The target is the protein with UniProt accession B1L550.

Target sequence: MRLPEELLERARDIHSEAPSHRIKLDRVGSFGLKVPVEFKGFLLLAEADVWVSLPEGRRGVDLSRQVEAIYELSNPPKDPFSLCREAAISLLEKLNYADSSGVSIRFDAPLQDGESLKYYGVEISSIASDEIINKIRVEILGMTACPCTAELIRAYKSSEIAATHTQRSLGILEVSTKAEHPDPDKLASIIERAMSSPLRTYTKRPDEGGLVIRSLSNARLAEDVVREMIHLFLEEFGHLPEDTHILAAVRSMESVHMHDIYAERSFSLDEIRKEISSH

Starting minibinder: SEFTVEAEINGVRIRIVVTVNGREIRIVVTIEKDGKRIRTMNVIVDPEKLAKYLEEIERAIKLTGVDPEEVKRLIEEVRRMIEEILERL

In silico complex, binder last:
Amino acid sequence: MRLPEELLERARDIHSEAPSHRIKLDRVGSFGLKVPVEFKGFLLLAEADVWVSLPEGRRGVDLSRQVEAIYELSNPPKDPFSLCREAAISLLEKLNYADSSGVSIRFDAPLQDGESLKYYGVEISSIASDEIINKIRVEILGMTACPCTAELIRAYKSSEIAATHTQRSLGILEVSTKAEHPDPDKLASIIERAMSSPLRTYTKRPDEGGLVIRSLSNARLAEDVVREMIHLFLEEFGHLPEDTHILAAVRSMESVHMHDIYAERSFSLDEIRKEISSH
Amino acid sequence: SEFTVEAEINGVRIRIVVTVNGREIRIVVTIEKDGKRIRTMNVIVDPEKLAKYLEEIERAIKLTGVDPEEVKRLIEEVRRMIEEILERL
């Protein structure tokens, strides 16, 4: 049932009124929207959050206009990064009383794995105000092999046996920058290359043996995985603005323990370059 | 080398500053409408992606509600100037 349009003339516009308490709000929005996106030829279902700031003199946000803004840009489905950045700009334009807007989009990204696919987690956001700040978080599983146990077994068997425990580890790269979002596949590749070995959807026996040998040959402490992630990130993305902020982290689900190990470093490009050049 | 292109379309002021350093192209766009400013940045290290990023910039400017044909002409001018600089390198 559709109500008569003439009622709009008789009803108060609640949203445009002044509130009883004149307090600004930082984020007012619609969260958990389902939106279609196109990524590398795949049609994916993503989850999006949209919001704007609300000045102290305005009672409410036109929430239907927020949802409309992102859905208009999502039909037909398009690249999630363009959608994220453009929606943030559109929100600020459509809701002109706001000083800032924000959009986040979450999806599982496909990655070619031989003749099949594997997936890794992506969350992107764009915050628009005087400037636009773009953030991307990538999470992908890899294999790590413990170098401490490997060295102990080597010492015990004097070079004839290479063995150590291996486990799945979650690698994390998070980048916040004024430039466009970094390519998530490149971030995922950095994480995988920093690990002892990538994980596969499936392998045949000769290839599985090769993965195990590779991981034993590349045994790394979680701390050194993070250091390697940073090194590789600087090689690939050193061109980003100097105030770009990065978080590099590993959570290792150690196969010989009941608990996980975690290592993390956050930095700006300016900060890390000064640190490296001082040595 | 560096250049600036400025335009005013339907009361919206647009300033595009381009810096070309070797193969790195940095594009900063400032859009000013009704006393509010939005500033975006693209850092392009692969010149083959230039067309893609210019199309994204064009779409972003169009979201402010300005005449799309004027925006298209502005972006075409920027592309031409970048390509001319790259030719000399």

All structures and outcomes here are computed predictions, so experiments might tell a different story.

What does p.Lys36Gln do on the binder's fourth strand? The modelled interface deteriorates sharply. In the parent, the best design so far, Lys36 hydrogen-bonds to the backbone of target loop residues Asn96 and Ala98. The mutant cannot be placed reliably on the target, perhaps because the shorter, neutral glutamine serves that loop less well.

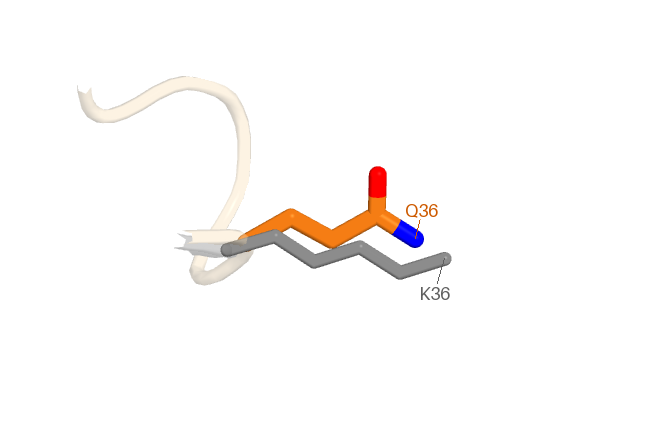
The p.Lys36Gln site with the parent overlaid on the mutant, in the close-up colours of gray for old side chains, orange for new and blue for any target residues. Here and below, any dashes link polar atoms that lie close in one sampled model; the description keeps to bonds found in a majority of the models.

How does p.Asn42Lys fare, further along that strand? It scores far below the parent. The binder's Asn42 only grazes target Glu180, and although lysine could in principle pair with that acid, no dependable binding mode emerges. So slight a contact does not explain the loss.

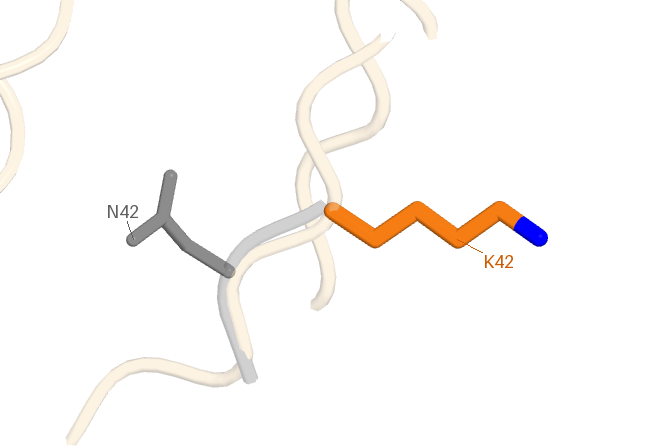
The p.Asn42Lys site, with the parent overlaid on the mutant.

What about p.Lys33Phe on the third strand? The predicted loss is large. Binder Lys33 forms a salt bridge with Glu93 on a target helix. Phenylalanine has no charge to offer, and the mutant's placement becomes uncertain, which suggests that the pairing helps position the binder.

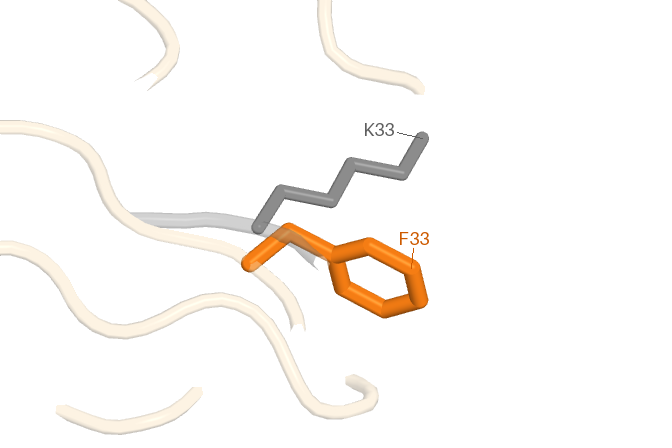
The p.Lys33Phe site, with both binders superimposed.

Does p.Lys36Arg make a difference? It brings a slight predicted gain and becomes the parent. Arg36 keeps the hydrogen bonds to the target backbone at Asn96 and Ala98 and also rests against target Leu92. Taken with the glutamine result, this points to a preference for a long, positively charged hydrogen-bond donor.

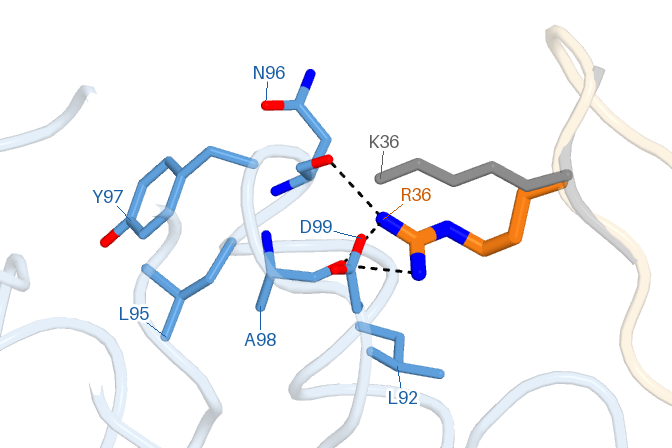
The p.Lys36Arg swap beside target Leu92, Asn96, Ala98 and their neighbours.

What happens with p.Glu24Tyr + p.Asn42His? This mutant scores far below the parent. Binder Glu24, on the third strand, only brushes target His239, much as Asn42 brushes target Glu180. The mutant nevertheless has no convincing fit, and these marginal contacts reveal neither the cause nor which swap is responsible.

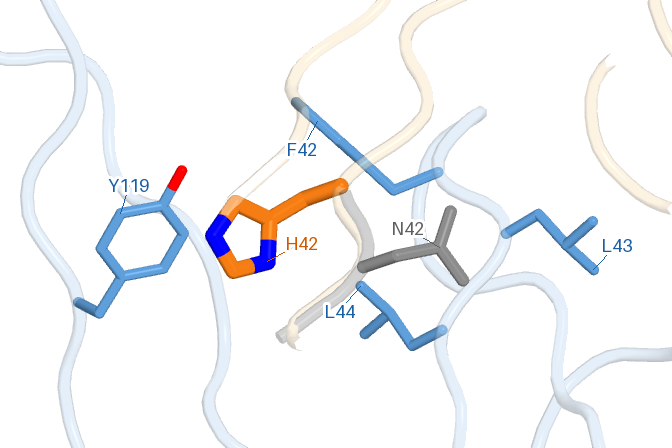
An overlay at p.Asn42His, with target Phe42, Leu43, Leu44 and Tyr119.

And if the pair is p.Asn42His + p.Tyr53Glu? The modelled interface deteriorates badly. Tyr53, on the binder's first helix, lies against target Glu180, so the swap puts a potentially repulsive acid where a ring used to pack. That is only a possible cause, since the new arrangement is unreliable and His42 is common to this loss and the previous one.

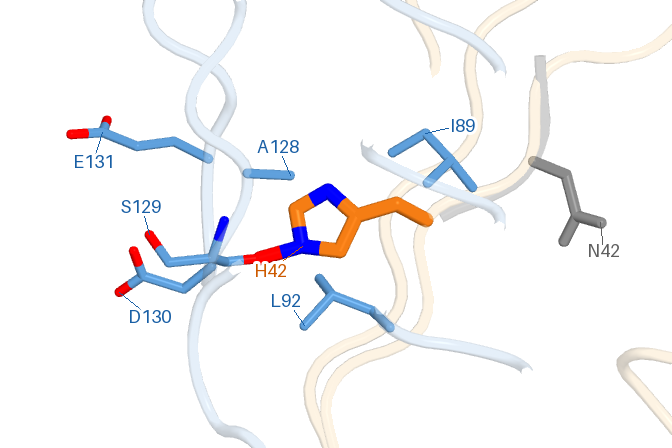
An overlay at p.Asn42His, with target residues including Ile89, Leu92, Asp130 and Glu131.

How does the binder's first helix respond to p.Glu56Ile? The result is a large predicted loss. In the parent, Glu56 makes a salt bridge with target Arg85. Isoleucine can neither balance that charge nor hydrogen-bond through its side chain, which may be why the mutant finds no well-defined position.

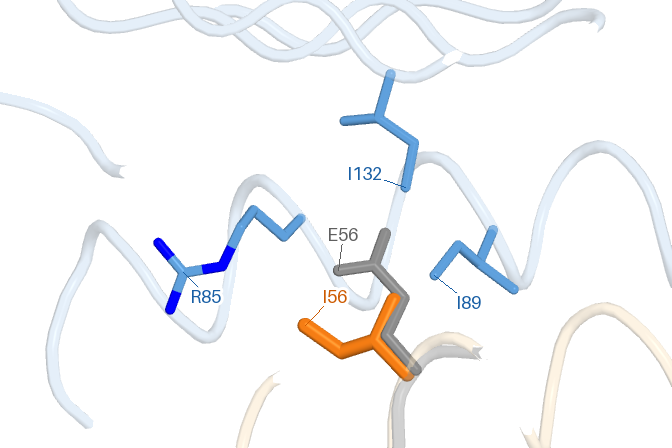
An overlay at p.Glu56Ile, with target Arg85, Ile89 and Ile132.

What comes of p.Leu63Thr, two turns along? It scores far below the parent. Binder Leu63 sits against Glu86 and Ile89 on the target helix, whereas the mutant's docking is uncertain. Threonine is shorter, more polar and less comfortable in a helix, so both packing and local structure could suffer.

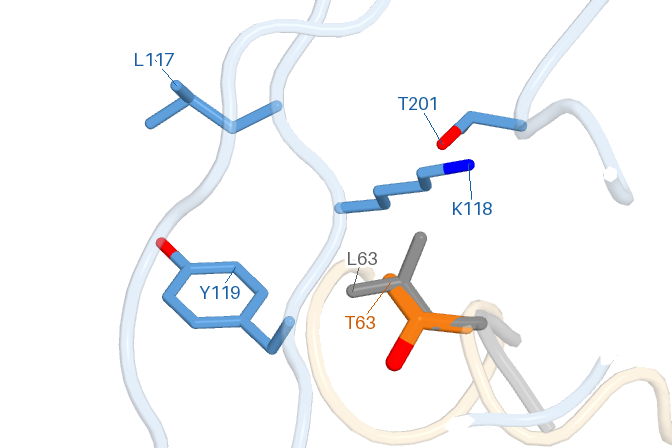
An overlay at p.Leu63Thr, with target Leu117, Lys118, Tyr119 and Thr201.

Back on the fourth strand, what does p.Arg37Ser + p.Ile38Leu do? The modelled interface deteriorates severely. Binder Arg37 only skims target Ser129 and Asp130, while Ile38 nestles against target Leu92 and Ile132. No trustworthy complex is predicted after the swaps. Isoleucine's branching near the backbone suits a strand, and leucine may fit this patch differently, but the serine could also be responsible.

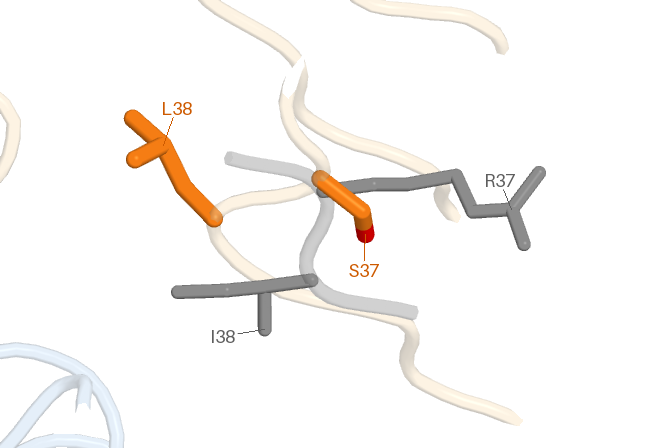
The p.Arg37Ser + p.Ile38Leu sites, with the parent overlaid on the mutant.

Where does p.Thr40Phe + p.Asn42Tyr land, on the same strand? Far above the parent in the predictions, so both swaps carry forward alongside Arg36. Binder Thr40 touched target Ile132, and Phe40 now spans that residue and target Ile89, a hydrophobic pair well suited to an aromatic ring. Tyr42 turns a glancing contact with target Glu180 into real packing.

Elsewhere, binder Met41 settles against target Lys178 and Ala179, binder Lys52 gains a salt bridge with target Asp79, and binder Lys49 no longer sits near the like-charged target Lys186. The pair seems to seat the whole binder better, though neither swap can be credited alone.

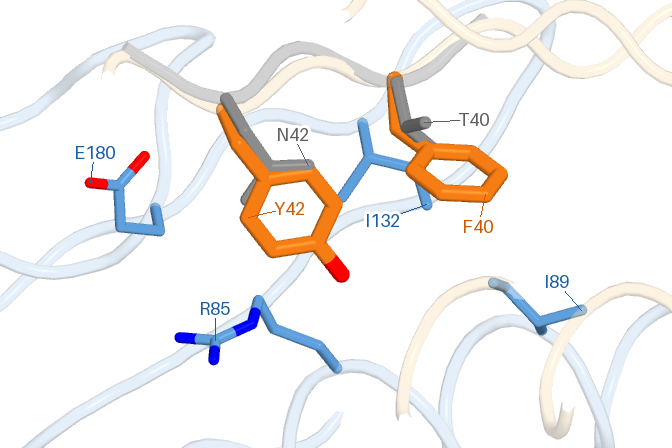
The p.Thr40Phe + p.Asn42Tyr swaps with target Arg85, Ile89, Ile132 and Glu180.

What follows from p.Ala60Ile + p.Thr64Phe on the first helix? The modelled interface improves, and this mutant becomes the parent. Binder Ala60 and Thr64 scarcely reached target Ile89 and Glu93, respectively. Now Ile60 presses against target Glu86 and Ile89, and Phe64 covers target Ile89 and Glu93. Together the larger side chains probably fill space between the helices, where even a glutamate offers a carbon stem to pack against.

Binder Arg36 also gains a hydrogen bond to the backbone of target Leu92. In exchange, binder Met41 loses touch with target Ala179, and binder Leu63 with target Glu86 and Ile89.

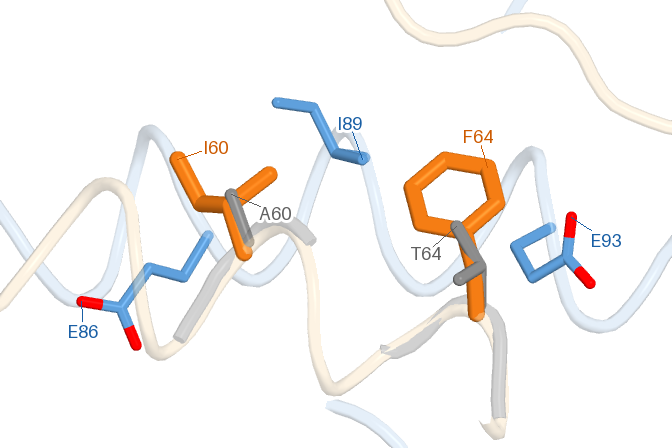
The p.Ala60Ile + p.Thr64Phe swaps with target Glu86, Ile89 and Glu93.

How does p.Lys33Tyr + p.Tyr53Lys compare? It brings a large predicted loss. The swaps remove both the binder lysine that packs and pairs with target Glu93 and the ring that lies on target Glu180, leaving the binding mode unresolved. Either could matter, as both positions featured in earlier losses.

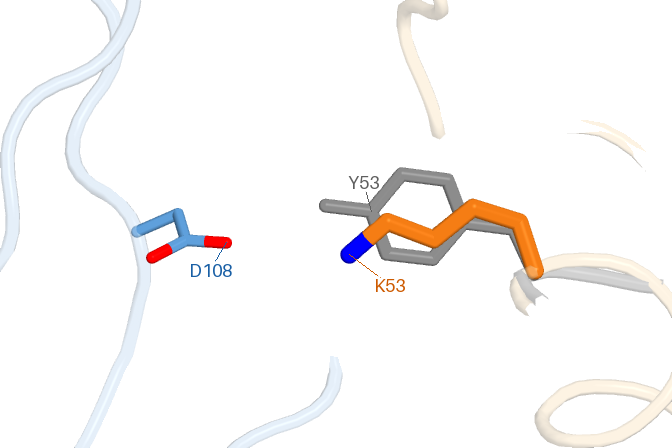
An overlay at p.Tyr53Lys, with target Asp108.

What is the effect of p.Arg59Met + p.Phe64Thr? The mutant scores far below the parent. On the binder's first helix, Arg59 leans on target Glu86 and forms a salt bridge with it, while also lying near the positive target Lys78. Methionine would remove that repulsion but forfeit the bridge, and threonine gives up the ring covering target Ile89 and Glu93. No credible placement remains. An earlier parent managed with Thr64, which casts suspicion on the arginine swap without isolating it.

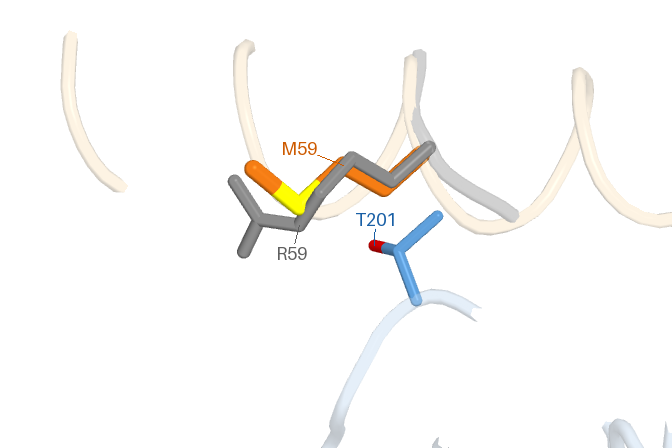
An overlay at p.Arg59Met, with target Thr201.

How does p.Glu24Tyr + p.Val43Ser turn out? It is a predicted loss, though not a drastic one, and the parent stays. Binder Tyr24 reaches target His239 no better than glutamate did. On the fourth strand, Ser43 keeps the backbone hydrogen bond with target Glu180 and adds another with His239, but loses valine's packing against target Ala179 and His239.

Nearby, binder Arg36 shifts its packing from target Leu92 to Asn96, and binder Met41 trades target Pro241 for Ala179. Lost nonpolar contact is a plausible cause, although the swaps are not tested separately.

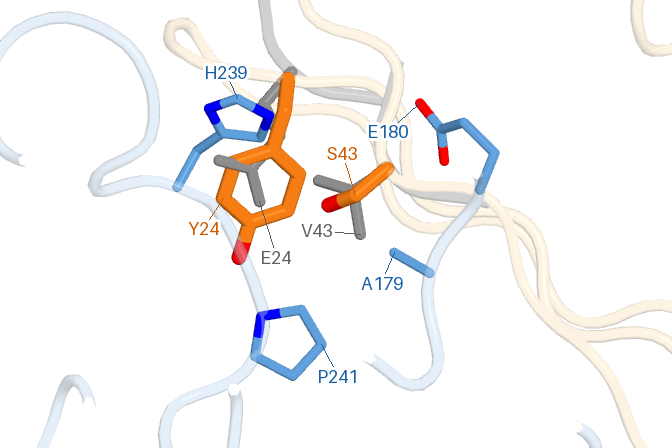
The p.Glu24Tyr + p.Val43Ser swaps with target Ala179, Glu180, His239 and Pro241.

The best design overall carries p.Lys36Arg + p.Thr40Phe + p.Asn42Tyr + p.Ala60Ile + p.Thr64Phe. It scores far above the start, and its interface is predicted with confidence.

Final sequence: SEFTVEAEINGVRIRIVVTVNGREIRIVVTIEKDGRRIRFMYVIVDPEKLAKYLEEIERIIKLFGVDPEEVKRLIEEVRRMIEEILERL

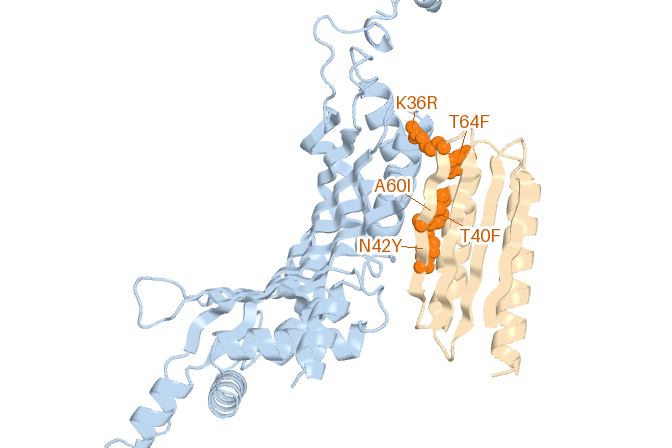
The whole final complex, with the target pale blue, the binder pale orange and the side chains that differ from the start as orange spheres.

The predictions favor a binder that meets this target with a strand and a helix. On the strand, Arg39 pairs backbone to backbone with target Asp130 and Ile132, while hydrophobic Ile38 and Phe40 cover the target's Ile89, Leu92 and Ile132 patch. Binder Met41, Tyr42 and Val43, helped by Val45 and Tyr53, supply nonpolar and aromatic surfaces for the target loops around Glu180 and His239. On the helix, bulky hydrophobic residues at 60, 63 and 64 suit the target's helical face from Glu86 to Glu93.

Around that core, the predictions favor a long positive donor at binder position 36, along with matched charges: binder Lys33, Lys52, Glu56 and Arg59 opposite target Glu93, Asp79, Arg85 and Glu86, respectively. They argue against removing the charge at binder positions 33, 36 or 56, putting lysine at 42, or putting threonine at 63. With less certainty, because those swaps come in pairs, they also disfavor histidine at 42, serine at 43, a charged residue at 53 and the loss of Arg59.